Side-chain swaps in a minibinder against Recombinase A

The target was Recombinase A from Actinomycetota: MREWAEQGAPTVGEILRIPPGGVAALVGPHGSGLTALGISLLAESSSGTVVVVDGRGWFSPETAWRAGIAPERLVVVRRLGAEEVPRVVAALVDGIGQVYVELPTRLDPTALRRLAARIRARRSRALFRSTSALPSGVATLTIEAVDVVWEGVGRGYGRLRRRRTTVRARGKAMGGTARTLELEDDGANGLRVVSGVAAAATGRAAG

The starting minibinder was: SIIKLLKKLIKYAKKNKIFAIIDLEGTEEEIIKRFKESVKLYEEAKKQGLFSKEIVDAYDAYLKKFK

Predicted structure:
Amino acid sequence: MREWAEQGAPTVGEILRIPPGGVAALVGPHGSGLTALGISLLAESSSGTVVVVDGRGWFSPETAWRAGIAPERLVVVRRLGAEEVPRVVAALVDGIGQVYVELPTRLDPTALRRLAARIRARRSRALFRSTSALPSGVATLTIEAVDVVWEGVGRGYGRLRRRRTTVRARGKAMGGTARTLELEDDGANGLRVVSGVAAAATGRAAG
Amino acid sequence: SIIKLLKKLIKYAKKNKIFAIIDLEGTEEEIIKRFKESVKLYEEAKKQGLFSKEIVDAYDAYLKKFK
């Protein structure tokens, strides 16, 4: 019992990993918690500079800082047109090992595939946030929001909320298998895995 | 070009270990001015030891100025 408590629940990065040169697609509607998830994955994967390409201007630096990315590691690039996004990201991955990209809704599949090839050649890690599925050949890991539930509205603080997001992860980085995780974000304590080890059928309670 | 400028600004932020917002709207001169203002705000917050919830809120307010 105590050994389980000392180990704690796994972090998102312990379950989902982006290999060097890999692209992770975060697919789902806005407000589903995928930005916090993506940033947490980057926070666990490096100690270097993280660049966020924030095409819509919706990214809050607080999200990165709460995920453990120190302020001195973060650069946010904003106010660029949709057509500029592939060009900007291509330029960045020449010198930056970690990028998070808010993708516009209408990008040329060929441009995305070229970008993925460049990321692979540079051995950078990239997260592509999208509201829709990406073309084939782009992502090695796809994380899709399949359910979002808000809980705790109206408690003692009146506005304290918890968001529980169910995601499905699949792709070559998962060895061809799929995995479902439940994640919780209460706005104060960072993103937490609520469920993801329940499939372990042989665990025994220590007496 | 804007891409060349962006690379320079990111290299500067990386080398000097500073938090930066780079808004690519406008002329190169305007972009550089906003970058310098962002660096000044970060340096002042760091000097004051203000990287807490209050600092996050202050940076968020600064960032909204450019939305």

All structures and outcomes described here were computed, and remain predictions that no measurement has verified.

1. For this binder, p.Phe19Trp + p.Asp60Gln + p.Phe66Tyr was predicted to hinder binding. In a binder loop, Trp19 lay against the target's Pro61, Trp65, Pro71 and Leu74, as phenylalanine had. In the binder's third helix, Gln60 lost a faint touch on target Pro61, and position 66 made no lasting contact before or after. Binder Ile10 also left target Val51, but these small differences did not single out a cause. The starting sequence remained the working design.

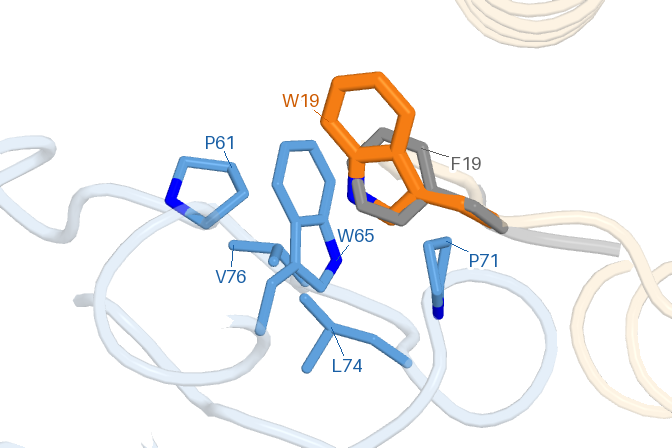
The p.Phe19Trp swap, old side chain gray and new orange, with target Pro61, Trp65, Pro71 and Leu74 in blue. The close-ups each come from a single predicted structure, whose polar contacts are dashed; the discussion ignores those that don't recur across predictions.

2. Applied to the working design, p.Ile21Thr + p.Tyr42Met + p.Val56Phe yielded a looser predicted binder, which was dropped. On the binder's strand, Ile21 had rested against target Arg78, which the smaller, more polar threonine only grazed. Binder Met42 lost the tyrosine's light contacts, and Phe56 met target Pro61 instead of Trp65. Contacts formed elsewhere, but binder Ile10 left target Leu92 and Ile96, so lost hydrophobic packing may have outweighed the gains.

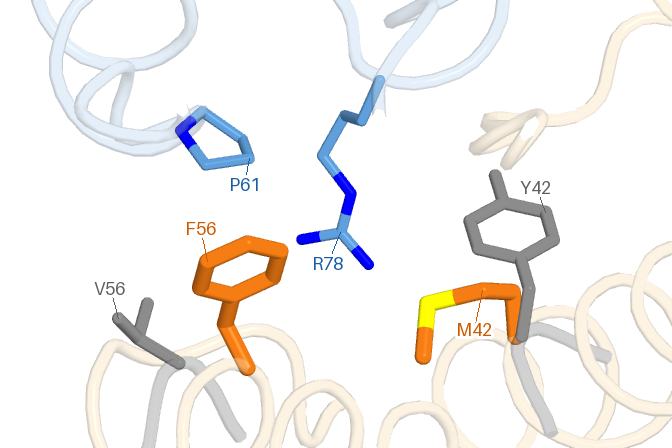
The p.Val56Phe + p.Tyr42Met swaps with target Pro61 and Arg78, the old binder overlaid on the new pose.

3. The computed effect of p.Ile18Val + p.Ala20Gly + p.Asp57Glu + p.Lys67Val on binding was neutral. Binder Ala20 had made backbone hydrogen bonds with target Leu74 and Val76, pairing strand with strand, and glycine kept only the bond to Val76. The other swapped positions had little or no contact. New packing of binder Ile3 against target Ala91, and binder Tyr42 against target Pro71, may have compensated. The swaps were not kept.

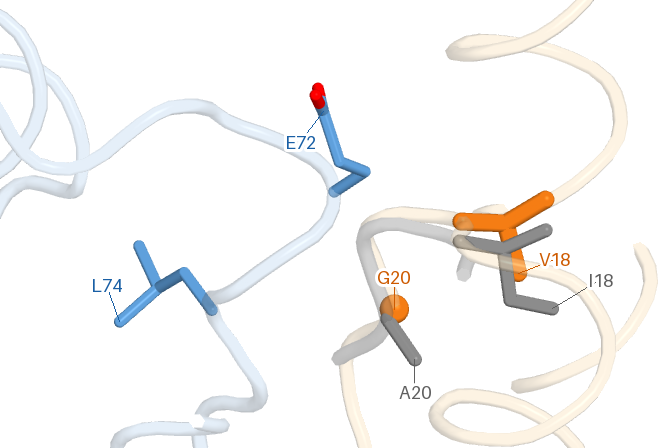
The p.Ala20Gly + p.Ile18Val swaps with target Glu72 and Leu74.

4. Here is what p.Lys7Ala + p.Phe19Val + p.Leu63Val did to the binder: it sharply lowered predicted affinity. In the binder's first helix, Ala7 gave up the lysine's salt bridge to target Asp94. Binder Val19 still met target Trp65 and Pro71 but no longer reached Pro61 or Leu74, and binder Val63 lost a marginal contact. The binder shifted, and its Ile10 left target Val51, Leu92 and Ile96 for Val75. Shortening several side chains together probably removed too much support, and the mutant was discarded.

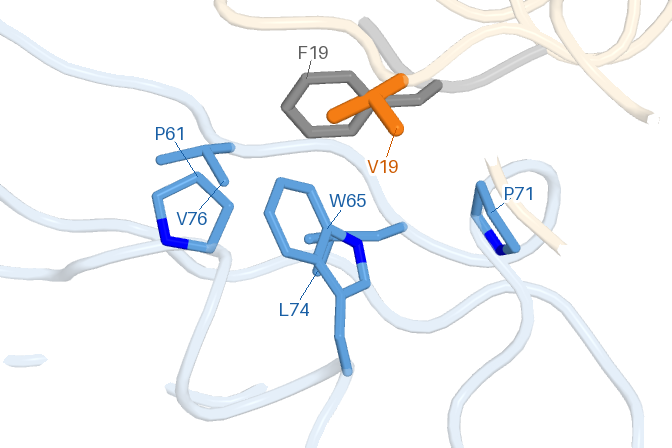
The p.Phe19Val swap with target Pro61, Trp65, Pro71 and Leu74.

5. Following p.Phe19Tyr + p.Glu25Pro + p.Tyr42Ile + p.Asp60Gln, modelled affinity fell steeply relative to the working design, which was retained. Binder Tyr19 preserved the ring's contacts, while positions 42 and 60 lost only faint ones. In the loop after the binder's strand, Pro25 forfeited the salt bridge to target Arg79, and binder Arg34 came near that same positive charge. Repulsion and proline's restricted backbone were plausible causes, though neither was isolated.

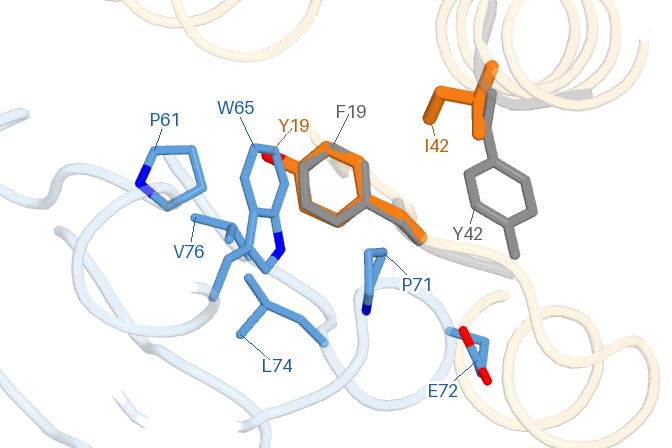
The p.Phe19Tyr + p.Tyr42Ile swaps with target Pro61, Trp65, Pro71 and Glu72.

6. For this binder, p.Phe19Tyr + p.Val56Met + p.Tyr59Phe + p.Asp60Ala was predicted to be binding-neutral, and it was not adopted. Binder Tyr19 again covered the same patch, suggesting that it had not caused the previous drop alone. In the binder's third helix, Met56 lost target Trp65 and Ala60 sat clear of the target, while Phe59 found target Gly68, Ile69 and Ala70. The helix seemed to trade one contact surface for another.

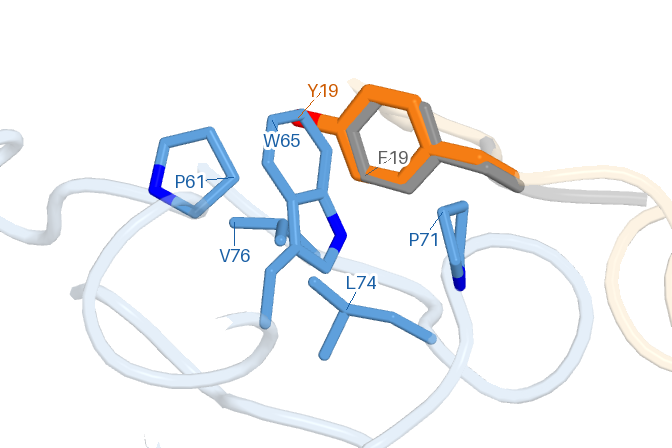
The p.Phe19Tyr swap with target Pro61, Trp65, Pro71 and Leu74.

7. Applying p.Ile3Val + p.Glu25Phe + p.Tyr59Val yielded a binder expected to hold the target more loosely. Binder Ile3 had leaned on target Val88, which the shorter valine only skimmed. Binder Phe25 lay against target Arg79 without pairing with its charge, and binder Val59 just reached target Trp65. The pose shifted, binder Asp23 lost its salt bridge to target Arg78, and binder Arg34 approached target Arg79. Poorer charge matching may have contributed, and the working design stood.

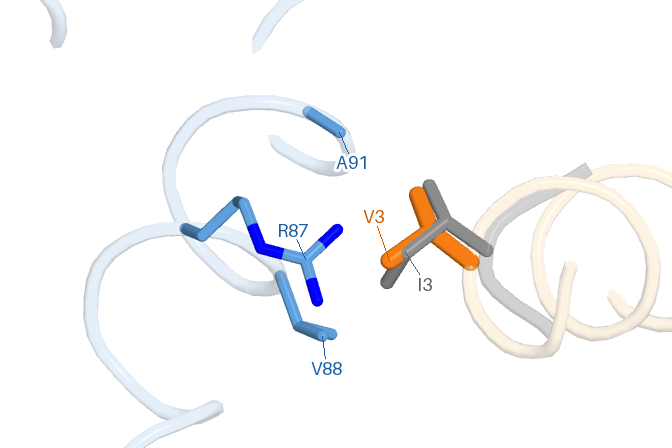
The p.Ile3Val swap with target Arg87, Val88 and Ala91.

8. The modelled effect of p.Ile3Leu + p.Phe19Tyr + p.Phe51Leu + p.Leu63Asp on binding was neutral. Binder Leu3 and Tyr19, both conservative swaps, kept their predecessors' partners. Binder Leu51 lost the contact that phenylalanine had made with target Pro71, while binder Asp63 gained a salt bridge to target Arg78. These changes may have cancelled, or each may have mattered little. Nothing was carried forward.

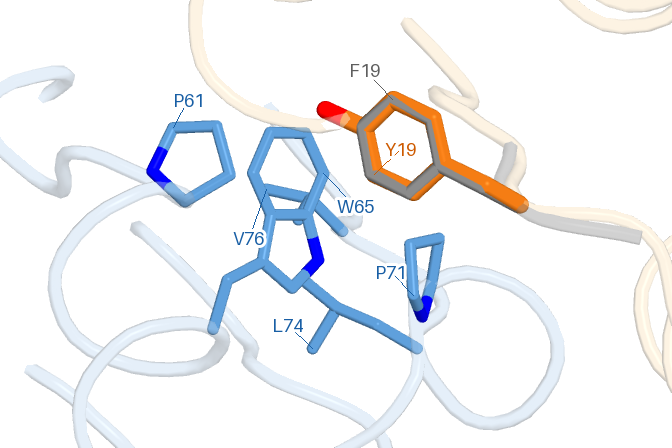
The p.Phe19Tyr swap with target Trp65, Pro71, Leu74 and Val76.

9. What p.Ala13Tyr + p.Ile22Met + p.Asp23Gln + p.Lys67Asn did was lower predicted affinity greatly. The mutant could not be placed reliably on the target, so no new contacts could explain the result. Previously, binder Ala13 had sat just within reach of target Val75, binder Ile22 had paired its backbone with target Val76 and Arg78, and binder Asp23 had formed a salt bridge with that arginine. A bulky tyrosine beside an altered strand might have disrupted this arrangement. The mutant was set aside.

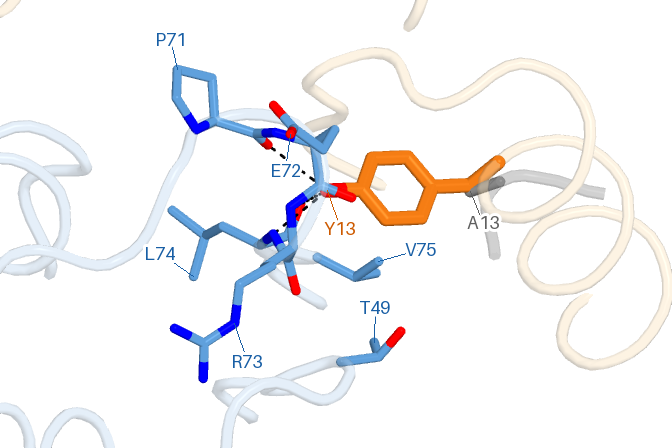
The p.Ala13Tyr swap with target Thr49, Arg73, Leu74 and Val75.

10. After p.Ile10Glu + p.Asp57Asn + p.Leu63Met + p.Phe66Gly, computed affinity dropped far below that of the working design, which stayed in place. Binder Ile10 had nestled among target Val51, Leu92 and Ile96, whereas glutamate hydrogen-bonded to target Thr49 instead. Burying a charge is costly, so this hydrophobic patch probably suited glutamate poorly. The other swapped positions had hardly any contact, although glycine could also have weakened the binder's third helix.

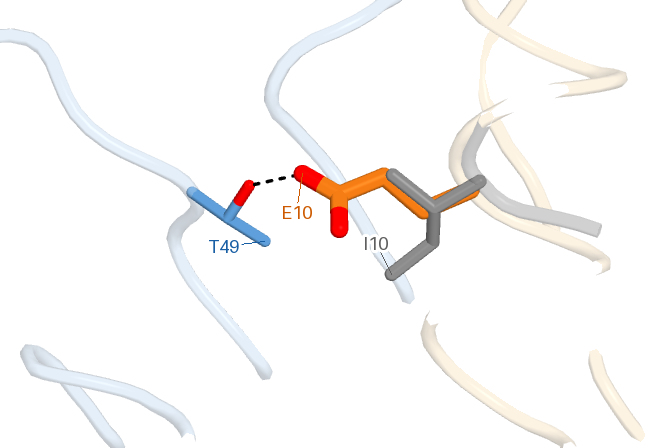
The p.Ile10Glu swap with target Thr49, the old binder overlaid on the new pose.

11. For this binder, p.Lys14Glu + p.Ile18Phe + p.Glu25Arg + p.Phe66Val was predicted to hinder binding. Binder Glu14 exchanged a hydrogen bond to the backbone of target Gly95 for one to target Thr49, while binder positions 18 and 66 stayed peripheral. Binder Arg25 put a positive charge beside target Arg79, where there had been a salt bridge. That repulsion was the most evident liability, though it was not tested alone. The swaps were dropped.

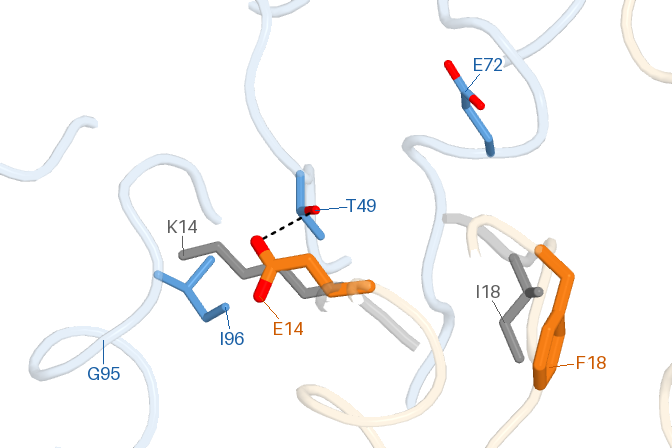
The p.Lys14Glu + p.Ile18Phe swaps with target Thr49, Glu72, Gly95 and Ile96.

12. Applying p.Ile3Val + p.Ala20Val + p.Glu25Leu + p.Asp57Glu yielded a binder computed to be about equivalent to the working design, which it did not replace. Binder Val3 met target Arg87 instead of Val88, and binder Val20 kept its backbone pairing while adding contact with target Val75. Binder Leu25 lacked the salt bridge to target Arg79, and binder Lys7 lost its own to target Asp94. Neither bridge therefore appeared indispensable, perhaps because added hydrophobic contact compensated.

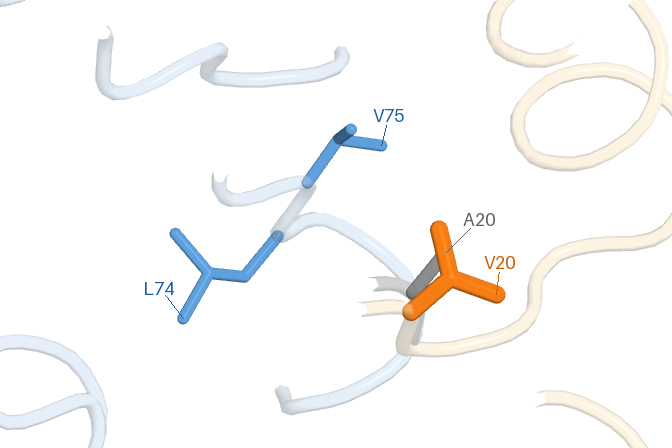
The p.Ala20Val swap with target Leu74 and Val75.

13. The predicted effect of p.Ile3Glu + p.Ile18Val + p.Val56Ala on binding was favorable. Near the start of the binder's first helix, Glu3 gave up target Val88, formed a salt bridge with target Arg87 and lay against Ala91. Binder Val18 remained marginal, and Ala56 lost contact with target Trp65. The new charge pair was the likeliest source of the gain, although the swaps were not separated. This mutant became the working design.

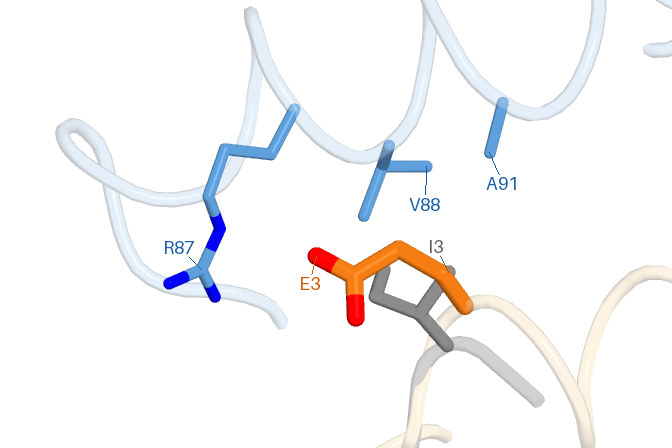
The p.Ile3Glu swap with target Arg87, Val88 and Ala91.

14. Here is what p.Glu3Val + p.Phe19Lys + p.Phe66His did to the new working design: it greatly lowered modelled affinity. Binder Val3 lost the salt bridge to target Arg87. Binder Lys19 kept target Pro71 but let go of Pro61, Trp65 and Leu74, presumably because a flexible, charged chain substituted poorly for a broad ring. Binder His66 made no stable contact. Both losses probably mattered, and the mutant was discarded.

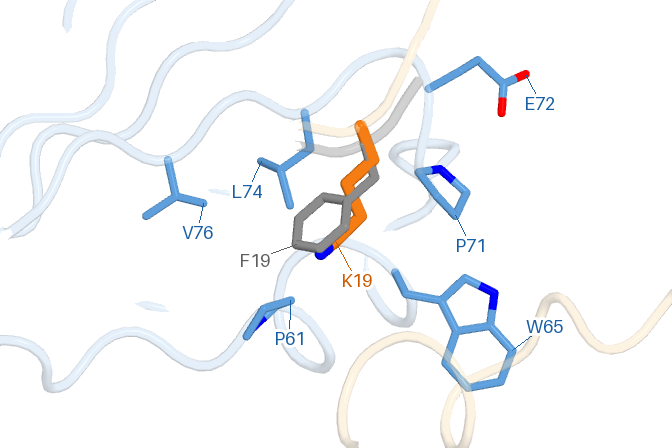
The p.Phe19Lys swap with target Pro61, Trp65, Pro71 and Leu74.

15. Following p.Ile10Val + p.Lys14Glu + p.Phe51Ser + p.Ser52Asn, predicted affinity increased over the working design. Binder Val10 retained only target Ile96, and binder Glu14 stayed against target Thr49 without the hydrogen bond to Gly95. Binder Ser51 gave up target Trp65 and Pro71, while binder Asn52 took up contact with that tryptophan, and binder Ile22 gained target Val77. With so much contact lost, the interface did not readily explain the improvement. All four swaps were kept.

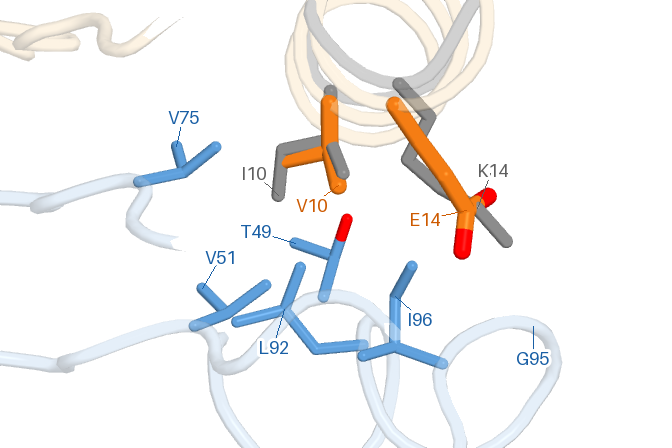
The p.Ile10Val + p.Lys14Glu swaps with target Thr49, Val51, Leu92, Gly95 and Ile96.

The best design overall was mutant 15, which also carried the swaps of mutant 13: SIEKLLKKLVKYAEKNKVFAIIDLEGTEEEIIKRFKESVKLYEEAKKQGLSNKEIADAYDAYLKKFK

It was predicted to bind better than the starting minibinder, and its interface was modelled with confidence.

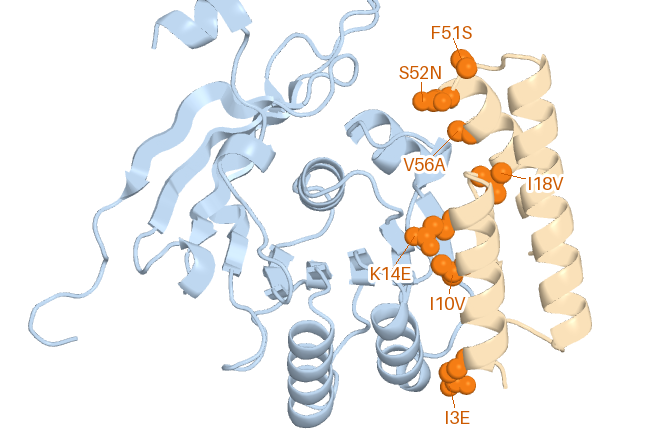
The final complex, target pale blue and binder pale orange, with side chains that differed from the start as orange spheres.

The predictions favored a binder whose residues 20 to 24 paired their backbone with the target strand at Val76 and Arg78, with hydrophobic binder Leu6, Ile22 and Leu24 gathered around target Val77. They also favored an aromatic ring at binder position 19, against target Pro61, Trp65 and Leu74. Phenylalanine served and tyrosine could be tolerated, whereas tryptophan, valine and lysine appeared only in poorer mutants. Binder position 10 suited a hydrophobic side chain near target Ile96, and valine was enough.

Around that core, the predictions favored acidic binder residues facing target arginines: Glu3 by target Arg87, and Asp23 and Glu25 by target Arg78 and Arg79, although leucine was tolerated at binder position 25. Binder Lys7 made a seemingly dispensable salt bridge to target Asp94, and binder positions 51 and 56 did not need large side chains.

Because every mutant combined several swaps, these preferences remained inferences. Within that limit, the predictions argued against a charge at binder position 10 or 19, a small side chain at 19, proline or a positive charge beside target Arg79, and adding bulk at binder position 13 while altering the pairing strand.